# Substitutions in a minibinder directed at a metallo-beta-lactamase superfamily protein

The target was a metallo-beta-lactamase superfamily protein from Alteribacillus bidgolensis, possibly a single domain of it. Its site combined a helical surface with an adjoining loop and short strands, and the binder was a helical protein of 70 residues. No affinities were measured, and every structure and outcome described here is a prediction.

Target sequence: MKKTTLSSSLKNENLINGLSGWKIIEMPGHAKTHVSMLREEDGCFIGGDHILGHVSSNAIIEAPYPGEKNRSRSLLQYREALEKCTHLPIDKVHPGHGETVINVNDLINSRLKDQEARAEQLLNLLKKHGTKDCYQICALFFKEVVDIQPDLTMSEILGHLDLLEEKNLLSVTVQKNKLYYSA

Starting binder sequence: MTKKEIIEELMDLLEQLLVLPFGDDEENYQLRSNAISALSNVAKKLFGGNSKDDSIKVIKFVKEYLKKNQ

A model of the two together, with the target as the first chain:
Amino acid sequence: MKKTTLSSSLKNENLINGLSGWKIIEMPGHAKTHVSMLREEDGCFIGGDHILGHVSSNAIIEAPYPGEKNRSRSLLQYREALEKCTHLPIDKVHPGHGETVINVNDLINSRLKDQEARAEQLLNLLKKHGTKDCYQICALFFKEVVDIQPDLTMSEILGHLDLLEEKNLLSVTVQKNKLYYSA
Amino acid sequence: MTKKEIIEELMDLLEQLLVLPFGDDEENYQLRSNAISALSNVAKKLFGGNSKDDSIKVIKFVKEYLKKNQ
């Protein structure tokens, strides 16, 4: 990315002749080498497939990076990226695959709203059923899907538990290295 | 172990690997990352033809890793 700005001595807007008018956007997330580019002239946005592609992205289960004390809070980072995008003049998104995404602000707002609604649904589930471990939450929320796609359902639940924890609506206890969640 | 018990154990081990604090050197990160990947692959393939024996072997390996590194 630094090489694409080698022409910065000419003009800010003309930092790189083939990329004149493009702004490099760094997004929060576990993939620290992923950058997006925005052409502010017409709102063209590229390289943000994991943020603004056709399919809403939730975090993949990954270990913390070396030297990091805690795992990445990937849903929270995704929400931060979405919120950052609301402050950019994005008109259309060209994903690496699939059709161009338009109505970008509606997409962002819909995803943020869906995440809030899912977190509220999870909170109500915990209030109704009491303290549960992760498998029990997945089974209550996703029924038989937990037994078919346990990694995907776990990732979804952990992300929304992180959102509830950020809001100070969640209690976590540990017994014999097993985590239990309560509202 | 029943299939349901294997899944429950896989999720518990994945959660321990993801959430609980562990050592911070590069070798430990790589072993932890490999354990997470192995468990995730078992979880994805449990309905795709992996034997229960293979799933139990991975579970046992990860339990030994957790015991050694806690």

The binder's first helix lay across the target's Y135, P150, M154 and L179, while its second faced the target's P64 loop and D151. All substitutions were made in the binder, and each mutant was built on and compared with the running best, initially the starting design.

## 1. L20F+K44V

Introduced into the binder, L20F+K44V was predicted to be a neutral change for binding. In the loop after the first helix, F20 kept the leucine's contacts with the target's N177 and L179 and also reached V174. On the second helix, the short V44 lost the lysine's contact with the target's D151. Gain and loss may have cancelled, and the starting design was retained.

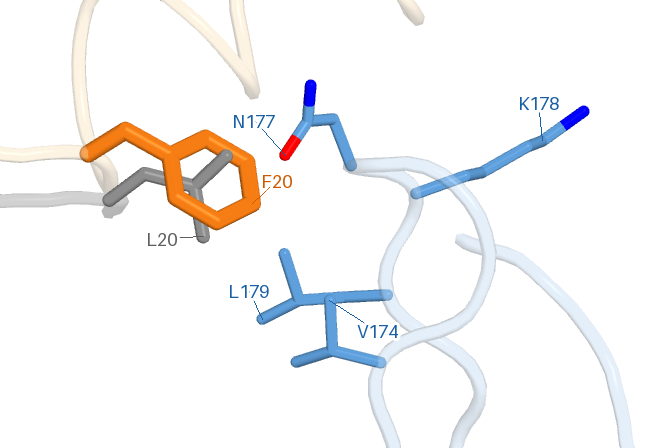
L20F near the target's V174, N177 and L179, with the old side chain in gray, the new one in orange and target residues in blue. Each close-up shows one of several predicted models, with close polar atoms joined by dashes; the text counts only contacts that most of the models share.

## 2. L18F

As a result of L18F, predicted affinity decreased. L18, late in the first helix, had rested against the target's I61 and R71. The mutant could not be placed reliably on the target, so it is only an inference that a rigid aromatic ring was too bulky there.

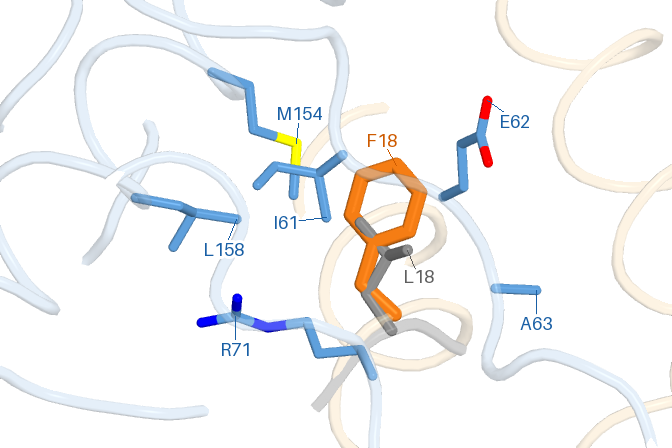
L18F with the target's I61, E62, R71 and M154.

## 3. L14F+L20I

L14F+L20I made the binder bind worse in the prediction. The original leucines had met the target's M154 from position 14 and its N177 and L179 from position 20. Both replacements were hydrophobic but differently shaped, and without a trustworthy model of the complex neither could be singled out.

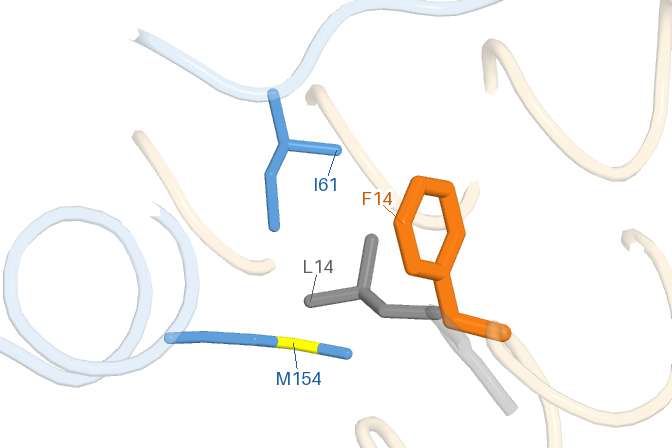
L14F beside the target's I61 and M154.

## 4. L20Q

The substitution L20Q was neutral for computed binding. Glutamine still touched the target's N177 but no longer L179, and the binder's Q70 lost its hydrogen bond to N177. This loop position apparently did not require a hydrophobic side chain. The running best was unchanged.

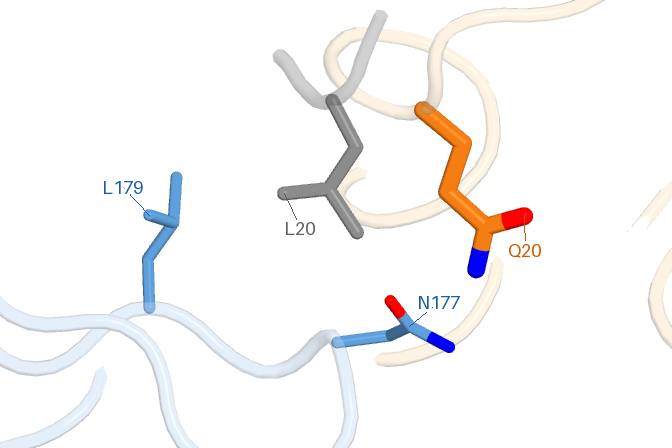
L20Q with the target's N177 and L179.

## 5. E8D+A43L

With E8D+A43L, predicted affinity fell sharply. E8, on the first helix, had lain against the target's Y135, close to the like charge of D133; A43, on the second, had only grazed the target's P150 and D151. Aspartate preserved the negative charge and leucine added bulk, but no dependable binding geometry emerged to show which mattered.

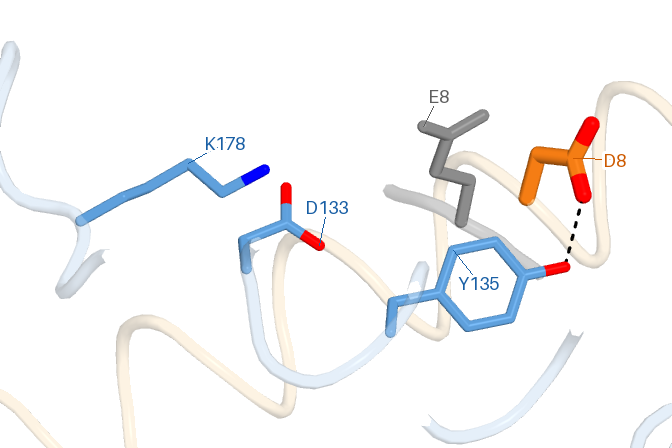
E8D among the target's D133, Y135 and K178.

## 6. L18I

L18I was predicted to make the binder bind better. Isoleucine maintained the contacts with the target's I61 and R71 and added E62. Elsewhere the binder's D24 reached the target's G67, while its K44 and F47 lost contact with D151 and D147, respectively. Because leucine and isoleucine are isomers, the benefit probably came from shape, with branching nearer the backbone suiting this loop. The mutant became the running best.

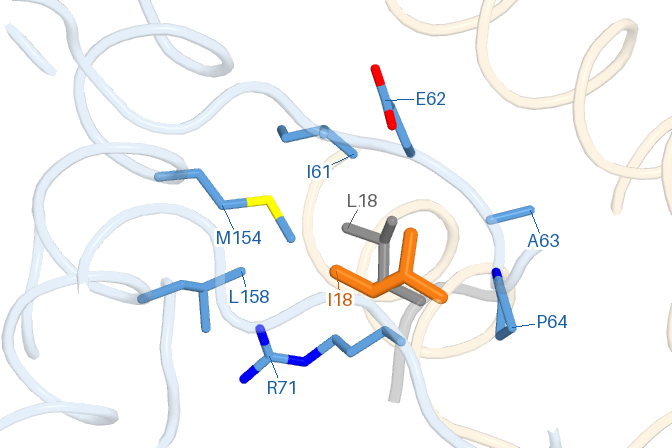
L18I with the target's I61, E62, A63 and R71.

## 7. I7Y+Y29G

Once introduced, I7Y+Y29G was a setback for modelled binding. On the first helix, Y7 extended beyond the isoleucine's partners, the target's Y135 and P150, and hydrogen-bonded to T153 and the backbone of V145 and I148. However, the binder's K4 lost its salt bridge to the target's D147, and glycine on the second helix gave up the contacts of Y29 with the target's A63 through P66. The new hydrogen bonds apparently did not offset these losses.

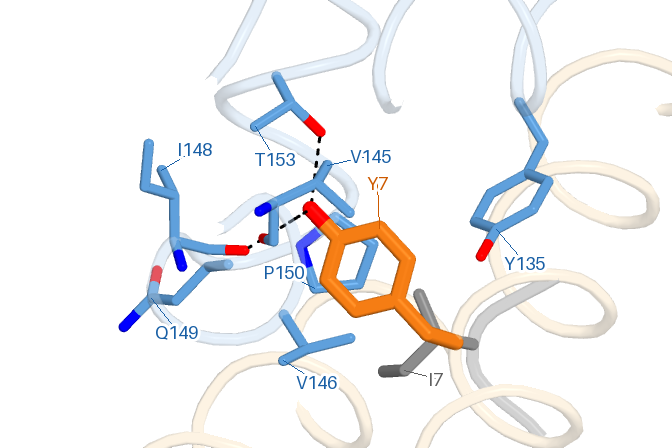
I7Y with the target's Y135, V145, I148, P150 and T153.

## 8. L14F+E15L

Following L14F+E15L, computed affinity decreased. In the middle of the first helix, F14 touched the target's M154, as leucine had. L15 kept M154 and gained the target's C134, but lost L179 and the glutamate's hydrogen bond to Y181. Both mutants containing L14F had fared worse, casting suspicion on the ring, although it was never tested alone.

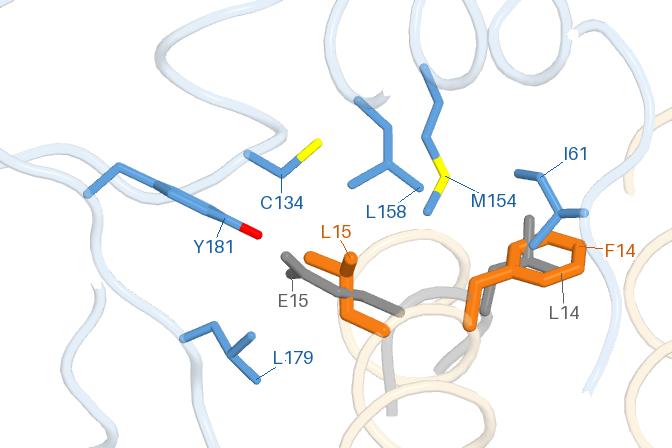
L14F+E15L with the target's C134, M154, L179 and Y181.

## 9. L14A+E15D

The shorter side chains of L14A+E15D were expected to make the binder bind worse. A14 still touched the target's M154, and D15 preserved the contacts with M154 and L179 and the hydrogen bond to Y181. These contacts did not explain the decline, although alanine buries less surface than leucine and aspartate is less favorable in a helix than glutamate.

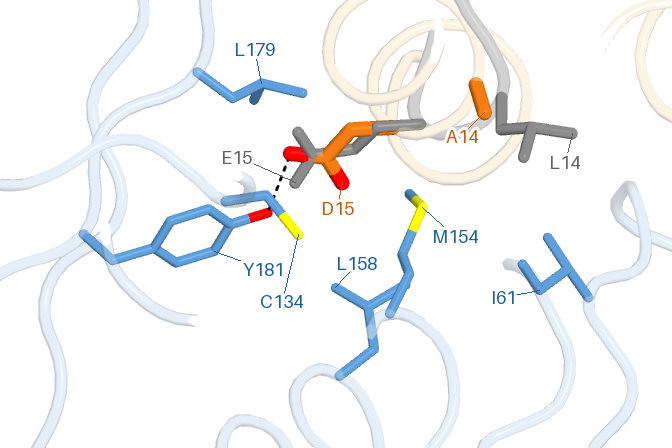
L14A+E15D near the target's M154, L179 and Y181.

## 10. E8R+S40I

Introduced together, E8R+S40I was an improvement for predicted binding. Arginine replaced the like-charge approach to the target's D133 with a salt bridge and stayed against Y135, though it now lay near the positive K178. On the second helix, I40 packed against the target's D151, which serine had scarcely reached. Either charge complementarity or added packing could have contributed, and both substitutions entered the running best.

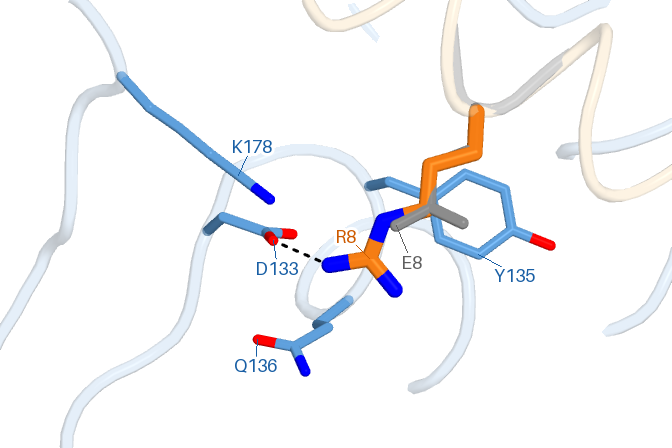
E8R with the target's D133, Y135 and K178.

## 11. L14M+E15G

After L14M+E15G, predicted affinity held. The flexible, hydrophobic M14 took over the leucine's contact with the target's M154. G15 only brushed M154 and lost the target's L179 and Y181, hydrogen bond included. That bond therefore seemed dispensable, unless methionine compensated for it. Neither substitution was kept.

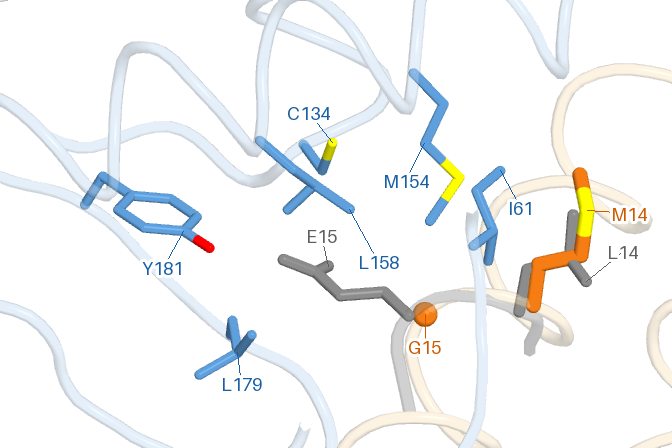
L14M+E15G with the target's M154, L179 and Y181.

## 12. I7E+I18N

I7E+I18N made the binder bind far worse in the model. E7 abandoned the isoleucine's contacts with the target's D147 and P150 and merely skimmed Y135. N18 kept the target's I61 and hydrogen-bonded to the backbone of E62, but lost R71 and M154. Exchanging hydrophobic side chains for polar ones near both ends of the first helix probably cost much of its packing, though the two effects were not separated.

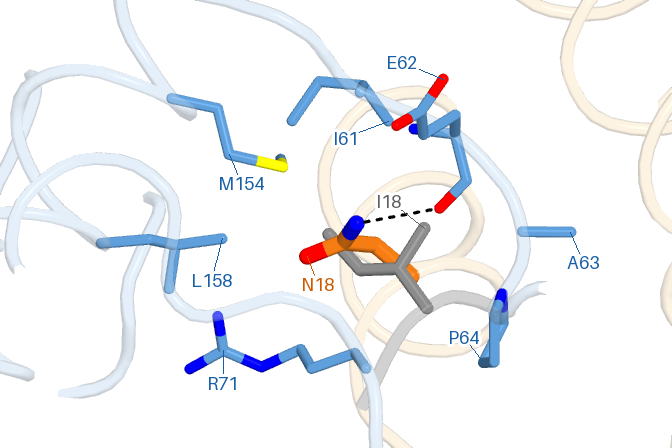
I18N with the target's I61, E62, R71 and M154.

## 13. A43G+K44R

On the second helix, A43G+K44R proved an improvement for computed binding. K44 had made no persistent contact in the running best, whereas R44 lay against the target's D151 and formed a salt bridge with it. G43 sat lightly against the target's D147, I148 and P150, and the binder's F47 regained D147. Arginine's reach and the room left by glycine may both have helped. The pair was carried into the running best.

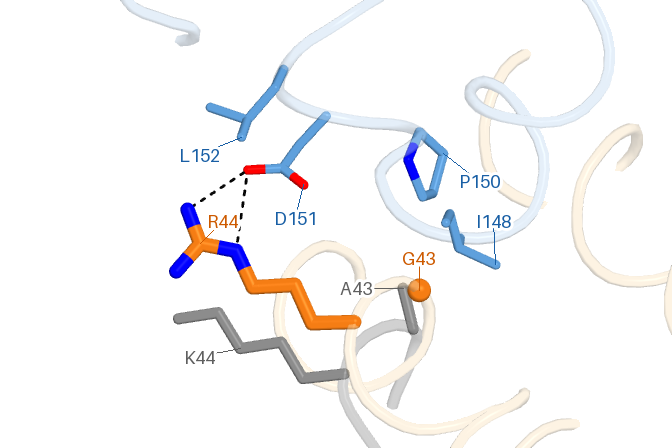
A43G+K44R with the target's I148, P150 and D151.

## 14. I7H+Y29M

As a result of I7H+Y29M, predicted affinity dropped steeply. H7 kept the target's P150 and hydrogen-bonded to the backbone of V145 and I148, but lost Y135 and D147; the binder's K4 again lost its salt bridge. M29 touched only the target's P64, where tyrosine had covered A63 through P66. As in mutant 7, backbone hydrogen bonds appeared to be a poor exchange for the original packing.

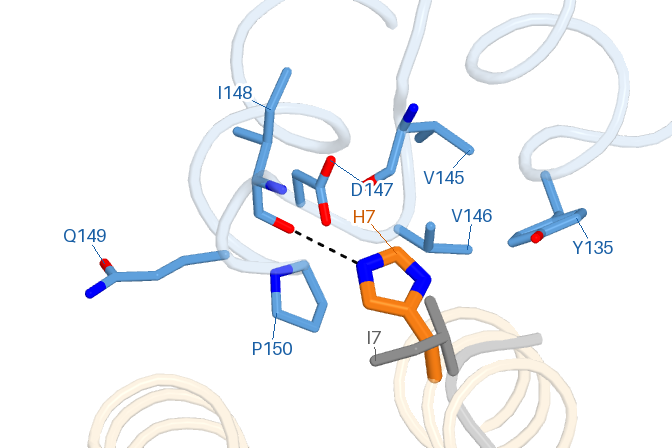
I7H with the target's Y135, V145, D147, I148 and P150.

## 15. E15L+S33A

With E15L+S33A, the binder was predicted to bind no differently. L15 again traded the target's L179 and Y181 for C134 while keeping M154. On the second helix, A33 lost only a faint contact with the target's A63. This tolerance pointed toward L14F as the liability in mutant 8, although the background had since changed. The running best stood.

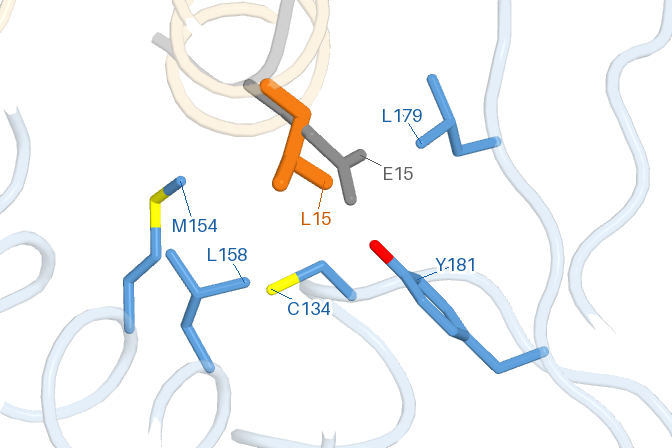
E15L with the target's C134, M154, L179 and Y181.

## 16. E15L+K45S

Introduced into the running best, E15L+K45S was neutral for modelled binding. L15 once more exchanged the target's L179 and Y181 for C134 and stayed on M154, while position 45 on the second helix had no lasting target contact as lysine or serine. Hydrophobic packing thus seemed able to stand in for the glutamate's interactions, without advantage, and the mutant was not adopted.

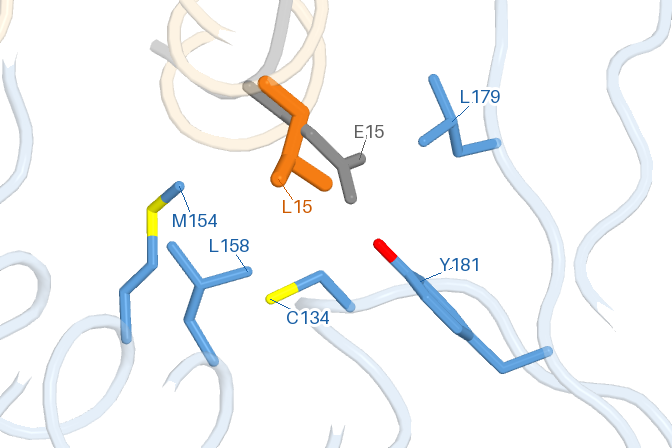
E15L facing the target's C134, M154, L179 and Y181.

## 17. L10I+D24E

Under L10I+D24E, computed affinity held. On the first helix, I10 lost the leucine's contact with the target's P150. In the binder's loop, D24 had touched the target's G67 and shared a backbone hydrogen bond with it; the longer E24 instead formed a salt bridge with the target's K69. The exchange appeared roughly even, and the running best remained.

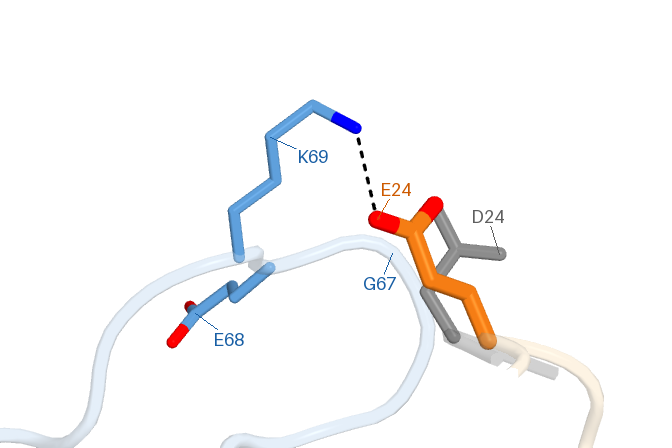
D24E with the target's G67, E68 and K69.

## 18. K52Y

K52Y was predicted to make the binder bind worse. This position on the third helix had no stable target contact before or after, yet the binder's I7 and F47 both lost the target's D147. An indirect effect on the binder's fold was possible, but the contacts did not establish a cause.

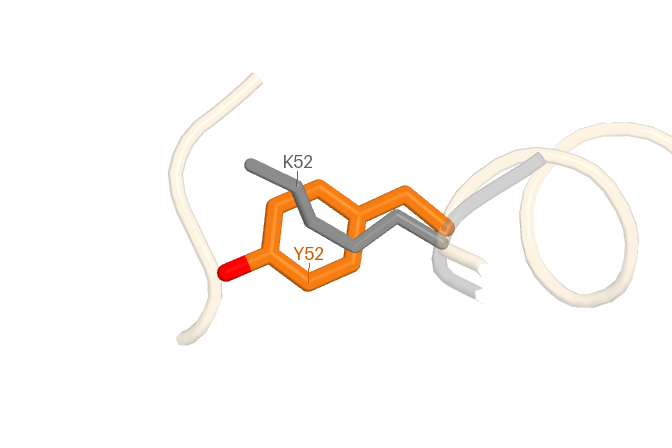
K52Y, with no target residue close enough to be drawn.

## The final design and the preferences of the site

The best design overall was mutant 13, which carried E8R+L18I+S40I+A43G+K44R. It was predicted to bind far better than the starting design, and its interface was modelled with confidence.

Final binder sequence: MTKKEIIRELMDLLEQLIVLPFGDDEENYQLRSNAISALINVGRKLFGGNSKDDSIKVIKFVKEYLKKNQ

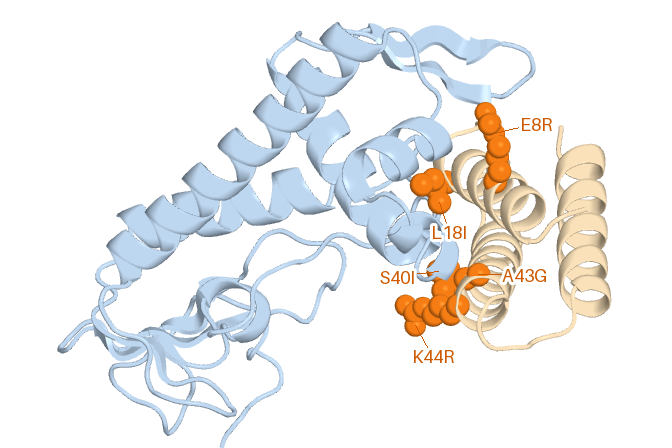
The whole final complex, with the target in pale blue, the binder in pale orange and side chains that differ from the start as orange spheres.

The predictions favored a hydrophobic face on the binder's first helix: isoleucine at 7 against the target's Y135 and P150, leucine or methionine at 14 against M154, and isoleucine at 18 against I61, E62 and R71. The binder's M11, never varied, lay centrally on the target's Y135, C138 and M154, and its Y29 covered the P64 loop.

Around this core, the favored design matched the target's aspartates with positive side chains, pairing K4 with D147, R8 with D133 and R44 with D151. It also had isoleucine at 40 and glycine at 43, though these and the arginines were tested only in pairs. Binder positions 15 and 20 appeared more permissive.

The predictions argued against phenylalanine at 18 and tyrosine at 52. On the weaker evidence of paired substitutions, they also disfavored phenylalanine or alanine at 14, polar or aromatic residues at 7, asparagine at 18, loss of Y29, and aspartate at 8 together with leucine at 43.